Designing a minibinder for a ferritin-like diiron protein

The surface this binder covers is a stretch of helices with a long loop running beside them. Aromatic and aliphatic side chains make much of it hydrophobic, and an aspartate and a few lysines offer charged partners. It belongs to a ferritin-like diiron domain-containing protein from an Elusimicrobiota bacterium.

Target sequence: MEKLLELLNLAFEMEYVDVFLYLKEAGMFKKKIVAGEKLAKIFEEFSQMELIHADRLAMKIIELGGKAHWTFRTLEPSSSLREVLKKHLESETKAYHLYSEIIKITEELDFNLILKGIREDEKEHIEKVTDILKKLK

Starting binder, 63 residues: MTKIEKLINKNYEEFKEQNKEFFSEGGADDKLMQLAFRYFSIRSYNRKGELTDEEAEELLKEQ

Predicted complex (target, then binder):
């Protein structure tokens, strides 16, 4: 239980931080690059997905008797688009593996399926970020 | 406007100030940022028991 709550809180933090990072970056690159409006829409969609994930995790943390505490923090400074995408690829990959760890220790079937769905969403984000990185010149 | 709603608004203005470089040149969309910040704040107060489910739902409808 304590380990499960620890990992769920780590995932919750990763998700809610990304909500705001993707919105910041969508705004930053929207008018600064070729096809920036299309990129911004993709980042806004990622942000909405992370918000859904974060809320679902928080609900489960509370159900298990934990605290889903979020604290607002100063967002990290932005870099070039390439560097931003590489950082997101690293964080999305870390999140994918974190969900795999949580899945291994989650015994409740319904929540296990929810986690597998969230992990699949992270995999799709990884694939999209990778595709964008390959197309940068 | 309720006490908690006023606090959420104050906290959002502090968030903007701490991250002002992201808002200053038309970068971050203030509306989208505010909606996300407000959503998380309302849900957080609701989960802590400082807002009832009914109060939280009402505040969320105003978005």
């Amino acid at each position: 239980m304590e380990k499960l709550l620890e990992l769920l809180n780590l995932a919750f933090e990763m998700e809610y931080v990304d909500v705001f990072l993707y919105l910041k970056e969508a705004g930053m690159f929207k008018k600064k690059i070729v096809a920036g409006e299309k990129l911004a829409k993709i980042f806004e969609e990622f942000s909405q997905m992370e918000l859904i994930h974060a809320d679902r995790l928080a609900m489960k943390i509370i159900e298990l008797g934990g605290k889903a505490h979020w604290t607002f923090r100063t967002l990290e400074p932005s870099s070039s688009l390439r560097e931003v995408l590489k950082k997101h690829l690293e964080s999305e990959t870390k999140a994918y593996h974190l969900y795999s760890e949580i899945i291994k220790i989650t015994e409740e079937l319904d929540f296990n399926l929810i986690l597998k769905g969230i992990r699949e969403d992270e995999k799709e984000h990884i694939e999209k970020v990778t595709d964008i990185l390959k197309k940068l010149k | 406007m309720t006490k908690i709603e006023k606090l959420i608004n104050k906290n959002y203005e502090e968030f903007k100030e701490q991250n002002k470089e992201f808002f200053s040149e038309g970068g971050a969309d203030d509306k989208l940022m505010q909606l996300a910040f407000r959503y998380f704040s309302i849900r957080s107060y609701n989960r802590k028991g400082e807002l009832t489910d009914e109060e939280a739902e009402e505040l969320l409808k105003e978005q």

All structures and binding effects here are computed predictions, and none is an experimental observation.

At the start, the binder's third helix does most of the work. Its Met33, Phe37 and Phe40 gather around target Phe20, while its Arg43 and Arg47 form salt bridges with target Asp55. Binder Phe15 in the first helix and Phe22 in the second reach the target's long loop. Each round edits the best binder so far, called the reference. Edited residues are always the binder's, and the residues they touch are the target's.

Round 1 makes K48E in the third helix, where Lys48 only grazes target His69. Predicted affinity after K48E is greatly improved, and this variant becomes the reference. Glu48 lies against target Trp70 and hydrogen bonds to it, and binder Ser44 and Tyr45 also settle onto that ring. A carboxylate can accept a hydrogen bond where a lysine side chain cannot, which probably helps seat this end of the helix.

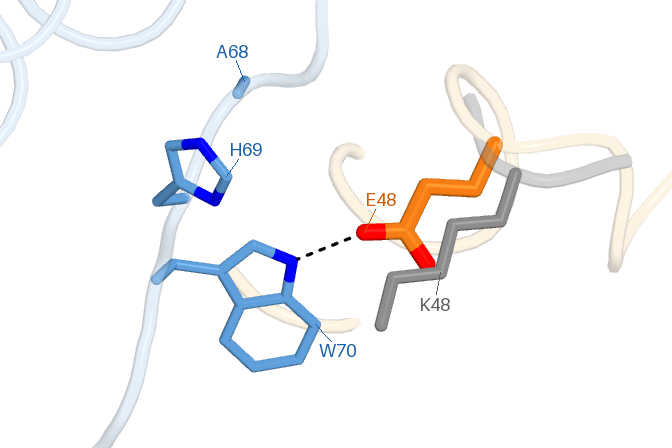
K48E near target Ala68, His69 and Trp70, with the old side chain gray, the new one orange and target residues blue. The close-ups each come from a single predicted structure, whose polar contacts are dashed; only those that persist from model to model count as bonds in the text.

Round 2 makes M33F+Y39R+E48Y along the third helix. Met33 touches target Phe20, Leu23 and Lys24, Tyr39 rests on Leu51, and Glu48 bonds to Trp70. Binding-wise, the variant is predicted to be severely impaired. It has no reliable placement on the target, so there are no contacts to show which edit is responsible.

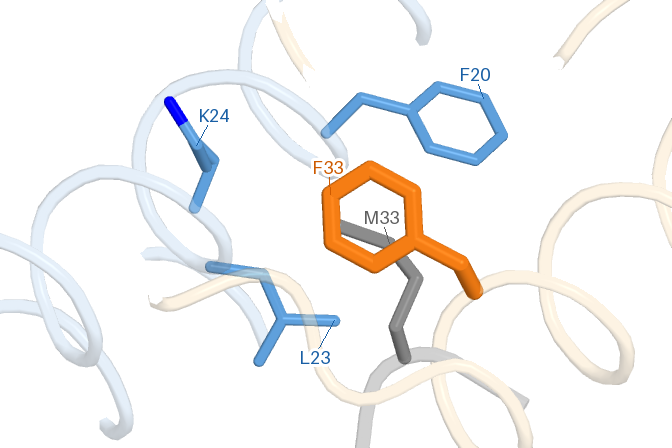
M33F beside target Phe20, Leu23 and Lys24.

Round 3 makes L32M+R43T+R47A in the same helix. Leu32 touches target Glu44, both arginines pair with Asp55, and Arg47 also covers Ala58 and Met59. If you make these edits, modelled binding goes down sharply. Met32 adds contact with target Leu23, but Thr43 and Ala47 hardly reach the target. Losing both salt bridges is the likely cost, although the edits are not separated.

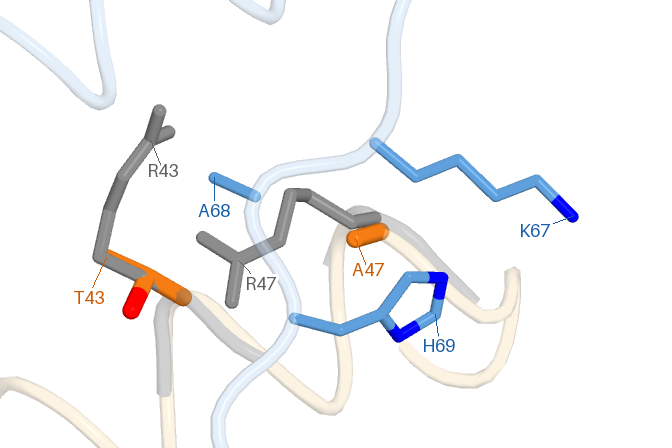
R47A and R43T with target Lys67, His69 and Ala68, the old binder laid onto the new pose.

Round 4 makes G27N+Y45Q+R47Y. The binder's loop residue Gly27 brushes target Gly27 and Met28, Tyr45 leans on Trp70, and Arg47 pairs with Asp55. With these edits in place, predicted binding is far weaker than for the reference. No dependable complex emerges, which leaves the cause open.

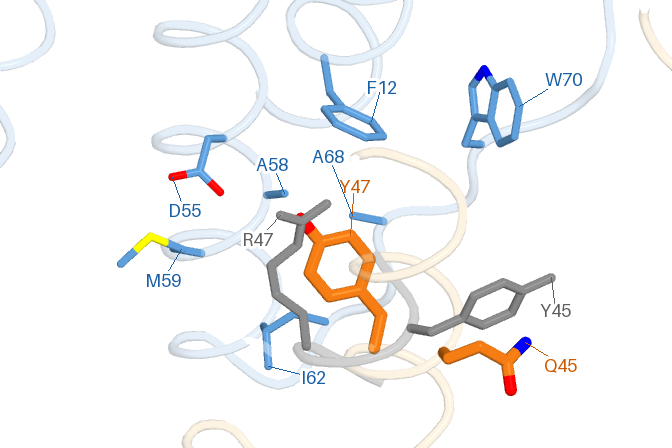
R47Y and Y45Q near target Asp55, Met59, Ile62 and Trp70.

Round 5 makes Q18P+F22I+A36V, one edit in each helix. Gln18 skims the target loop around Phe72, Phe22 rests on Lys24, and Ala36 just reaches Val19, Phe20 and Leu23. Computed affinity after these edits is greatly reduced. Ile22 adds target Met28 and Val36 meets Phe20 and Leu23, so the contacts do not explain the drop. Proline, which lacks a backbone amide hydrogen, may disturb the first helix.

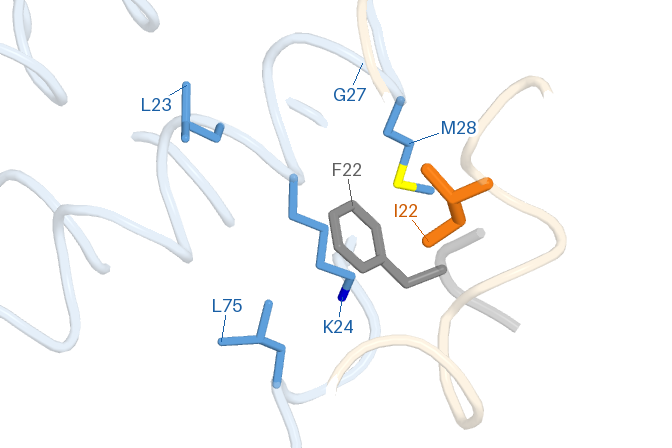
F22I among target Leu23, Lys24, Met28 and Leu75.

Round 6 makes L32A+F37Q+R38F in the third helix. Leu32 touches target Glu44, Phe37 sits against Phe20 and Phe72, and Arg38 has no lasting partner. In binding terms, the variant is modelled as badly impaired, and its position is uncertain. Putting a polar amide between two target rings could contribute.

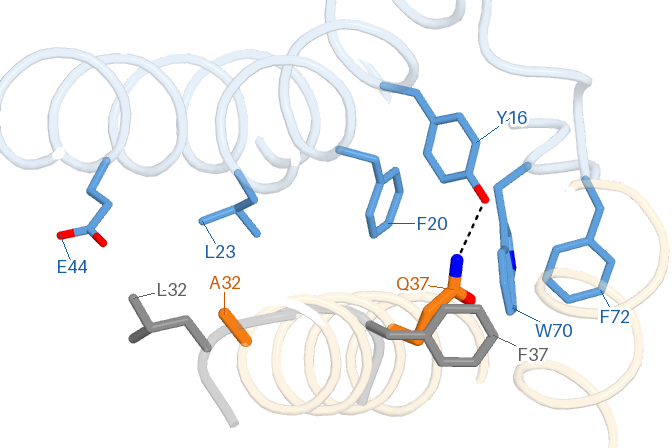
F37Q and L32A near target Phe20, Leu23, Glu44 and Phe72.

Round 7 makes Q18H+F22M+Y45E. Gln18 lies at the fringe of the target loop, Phe22 meets Lys24, and Tyr45 meets Trp70. If you make these edits, expected binding falls steeply. The binder finds no convincing seat, perhaps because two aromatic contacts are altered at once.

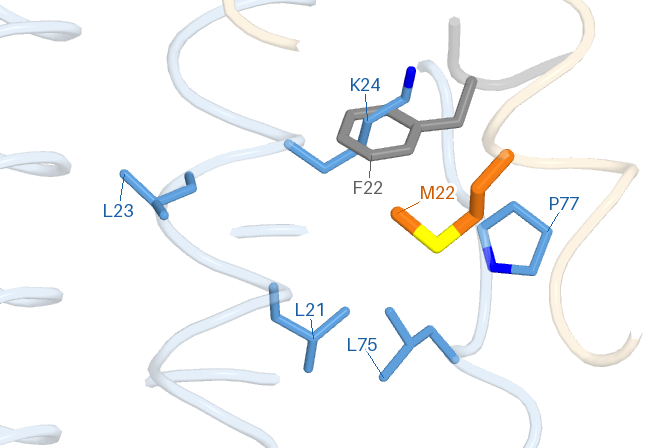
F22M near target Leu21, Lys24, Leu75 and Pro77.

Round 8 makes G27D+A36M+F40A. Binder Gly27 and Ala36 make only glancing contacts, whereas Phe40 nests among target Phe12, Tyr16, Phe20, Leu51, Trp70 and Phe72. With these edits in place, computed binding is much weaker than for the reference. There is no trustworthy bound structure, but alanine would presumably leave that hydrophobic pocket unfilled.

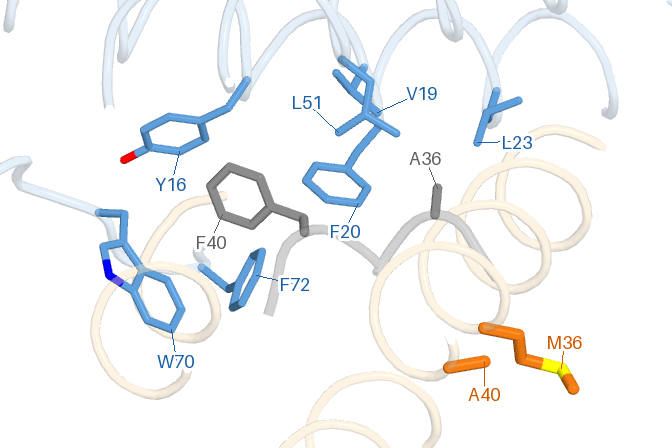
F40A and A36M near target Tyr16, Phe20, Leu51 and Trp70, the variant laid onto the earlier design's pose.

Round 9 makes R47Y alone. Arg47 pairs with target Asp55 and lies across Ala58 and Met59. Predicted affinity after R47Y is greatly reduced. Tyr47 hydrogen bonds to Asp55 and extends the packing to target Ile62, but the salt bridge is gone, binder Ser44 leaves Trp70, and binder Phe40 shifts in its pocket. In this setting, the ring's extra packing apparently fails to repay those changes.

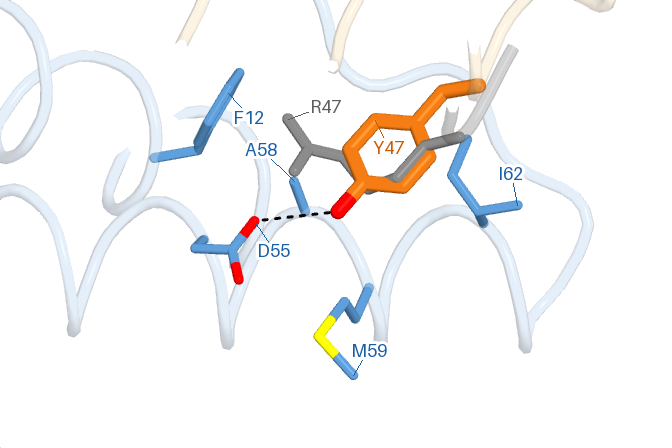
R47Y beside target Asp55, Ala58, Met59 and Ile62.

Round 10 makes F40K, replacing the ring that sits in the target's aromatic pocket. Binding-wise, the F40K variant is predicted to be severely impaired. Lys40 retains only target Tyr16 and Trp70, and binder Glu48 loses its hydrogen bond to Trp70. A slim, charged side chain probably fills the pocket poorly and is costly to pull out of water.

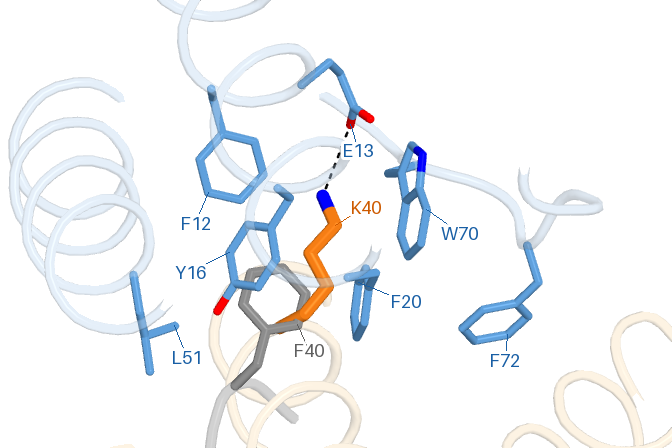
F40K among target Phe12, Tyr16, Phe20, Leu51, Trp70 and Phe72.

Round 11 makes Y39F, removing the hydroxyl from a ring that rests on target Leu51. If you make Y39F, modelled binding goes down, though less steeply than with F40K. Phe39 touches target Leu51 and Asp55, while binder Phe40 slips away from Phe20 and Phe72. The hydroxyl bonds to Asp55 in some models, including the starting one, and may help align the helix. The reference lacks that bond, so this reading is tentative.

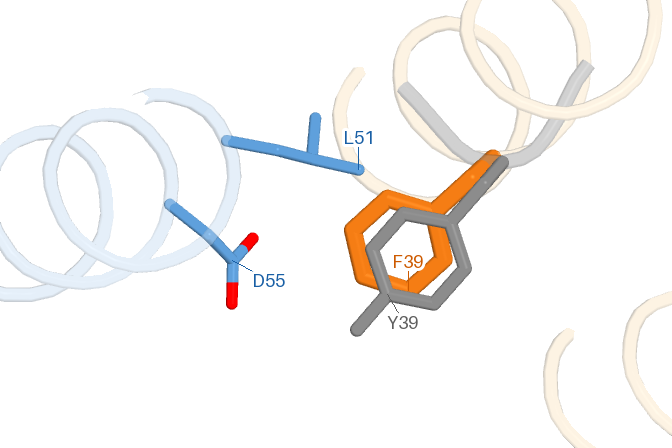
Y39F beside target Leu51 and Asp55.

Round 12 makes F22I+G26K+R43N. Phe22 touches target Lys24, the loop residue Gly26 has no regular partner, and Arg43 pairs with Asp55. With these edits in place, predicted binding is far weaker than for the reference. Ile22 adds target Leu75 and Pro77, Lys26 grazes Gly27 and Met28, and Asn43 scarcely reaches Asp55. The missing salt bridge is a plausible cause, echoing round 3, but it is not isolated.

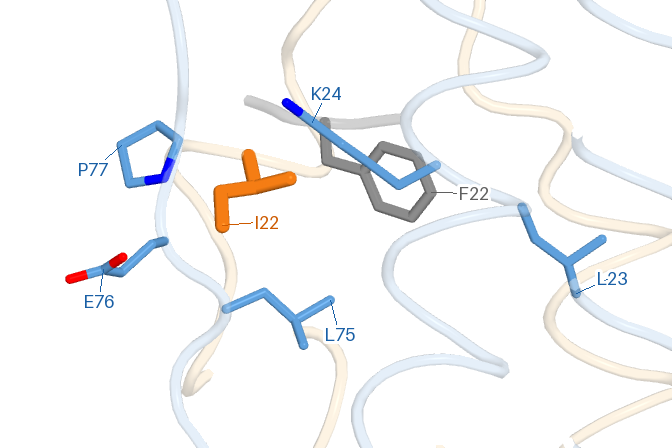
F22I near target Lys24, Leu75 and Pro77.

Round 13 makes F15Q+F37R+F40V. All three phenylalanines touch target Phe20 and Phe72. Computed affinity after these edits is drastically reduced, with no well-defined docking. Removing so much aromatic surface probably dismantles the hydrophobic center of the interface.

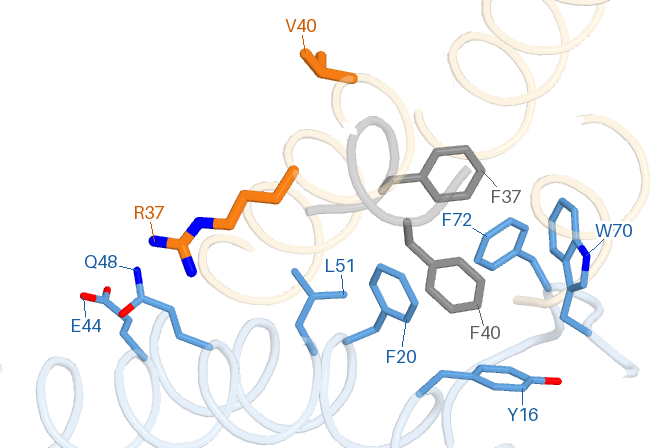
F40V and F37R near target Tyr16, Phe20, Trp70 and Phe72, the variant laid onto the earlier design's pose.

Round 14 makes M33I, where methionine lies over target Phe20, Leu23 and Lys24. As for binding, the variant is predicted to be strongly impaired. Ile33 keeps the same partners, so its own contacts offer no explanation. Farther along, binder Tyr45 leaves target Trp70 and binder Glu48 loses its hydrogen bond there, suggesting that a side chain branched near the backbone may nudge the helix.

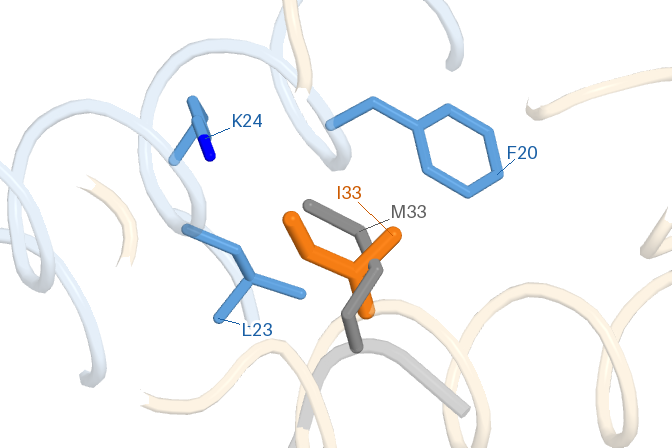
M33I beside target Phe20, Leu23 and Lys24.

Round 15 makes F22L+L32R+F37L. Phe22 meets target Lys24, Leu32 meets Glu44, and Phe37 meets Phe20 and Phe72. If you make these edits, expected binding drops a long way, and the binder cannot be placed with any assurance. Leucine may be a poor substitute for the flat rings, though the arginine could also be responsible.

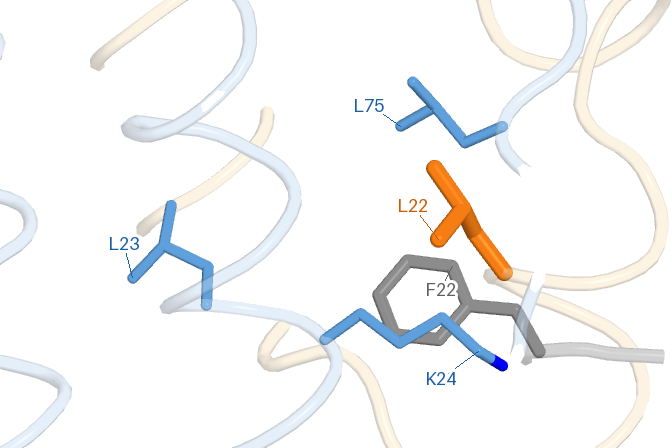
F22L near target Leu23, Lys24 and Leu75.

Round 16 makes A36M+Y39M+F40I. Ala36 brushes target Val19, Phe20 and Leu23, Tyr39 rests on Leu51, and Phe40 fills the aromatic pocket. With these edits in place, modelled binding is much weaker than for the reference. Met36 makes fuller contact and Met39 keeps Leu51, but Ile40 misses target Phe12 and Phe72. Being hydrophobic may not be enough at position 40, where size and shape probably matter too.

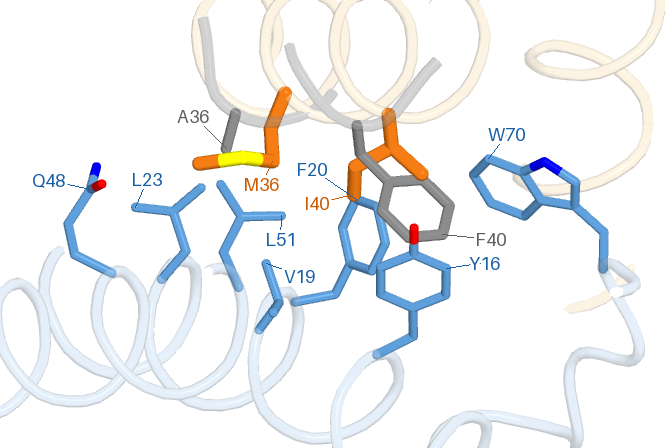
F40I and A36M among target Tyr16, Val19, Phe20, Leu23, Leu51 and Trp70.

Round 17 makes E21K+S44I+R47Y. Glu21 in the second helix has no stable contact, Ser44 touches target Trp70, and Arg47 pairs with Asp55. Predicted affinity after these edits is improved, and all three join K48E in the reference. Lys21 reaches target Pro77, Ile44 spans Ala58 and Trp70, and Tyr47 hydrogen bonds to Asp55 while covering Ala58, Met59 and Ile62. Binder Phe22 also gains target Phe20 and Leu21.

Compare round 9, where R47Y alone does badly and position 44 loses Trp70. The larger, hydrophobic Ile44 may preserve that contact and let the tyrosine fit, but its share cannot be separated from that of Lys21.

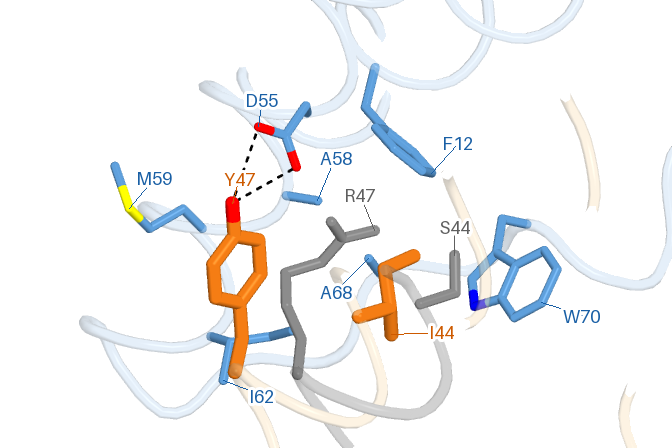
R47Y and S44I near target Asp55, Ala58, Met59, Ile62 and Trp70.

Round 18 makes E25D in the binder loop after the second helix. Glu25 forms a salt bridge with target Lys24, rests on Pro77 and hydrogen bonds to the backbone of Ser78. Binding-wise, the variant is predicted to be essentially unchanged, and the edit is not kept. The shorter Asp25 retains only the salt bridge, so the other contacts seem to add little here.

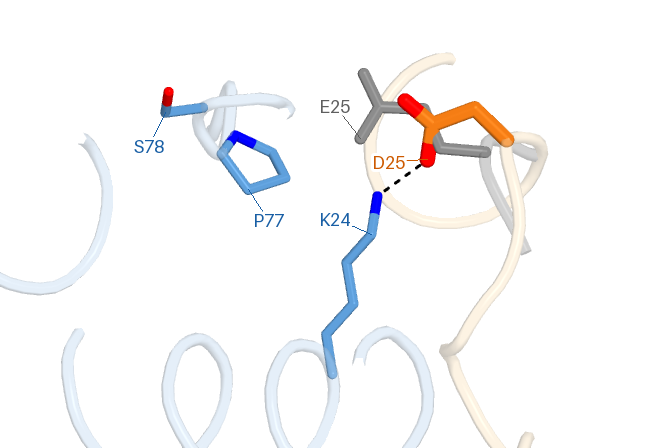
E25D beside target Lys24, Pro77 and Ser78.

Round 19 makes E25Q+G26E+M33Y. Glu25 engages target Lys24, Pro77 and Ser78, Gly26 grazes Lys24, and Met33 covers Phe20, Leu23 and Lys24. If you make these edits, predicted binding goes up, and the variant becomes the reference. Gln25 trades the salt bridge for a hydrogen bond to Lys24 and keeps its other partners. Glu26 forms a new salt bridge with target Lys32, and Tyr33 covers the same residues as methionine. The new charge pair is an attractive explanation, but none of these edits is tested alone.

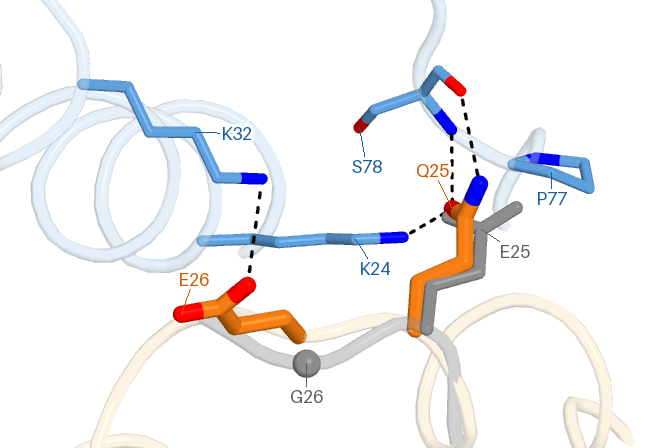
E25Q and G26E near target Lys24, Lys32, Pro77 and Ser78.

The best design overall carries E21K+E25Q+G26E+M33Y+S44I+R47Y+K48E. It is predicted to bind far better than the starting binder, and its interface is modelled with confidence.

Final sequence: MTKIEKLINKNYEEFKEQNKKFFSQEGADDKLYQLAFRYFSIRIYNYEGELTDEEAEELLKEQ

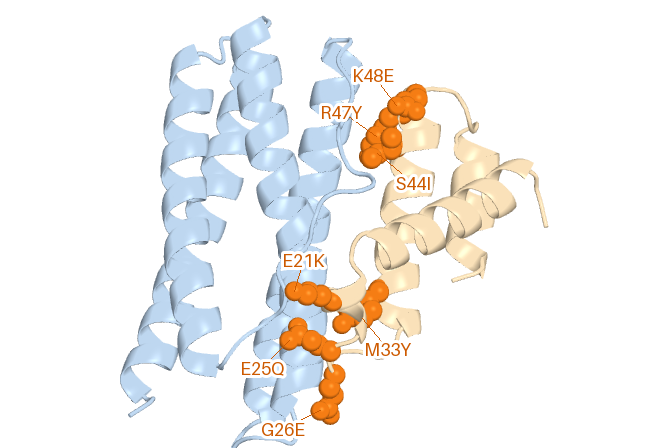
The whole final complex, with the target pale blue, the binder pale orange and side chains that differ from the start as orange spheres.

The predictions favor an aromatic center with polar contacts around it. Binder position 40 is best served by phenylalanine against target Tyr16 and Leu51, since every variant with a smaller or charged residue there fares much worse. Binder Phe15, Phe22 and Phe37 surround target Phe20 and appear worth keeping, though that evidence comes from combined edits. Tyrosine is preferred to phenylalanine at binder position 39, and position 33 accommodates methionine or tyrosine but disfavors isoleucine.

Toward the end of the third helix, the models favor binder Arg43 opposite target Asp55 and glutamate over lysine at 48. The latter is the clearest single gain, although Glu48 ends up against target Ile62 and no longer bonds to Trp70. Binder Tyr47 is favored only in the company of Ile44 and Lys21. In the binder loop, a polar residue at 25 and an acidic one at 26 suit target Lys24 and Lys32. The predictions argue against burying a charge in the aromatic pocket, stripping rings from the center, or giving up a salt bridge to target Asp55 without supporting changes.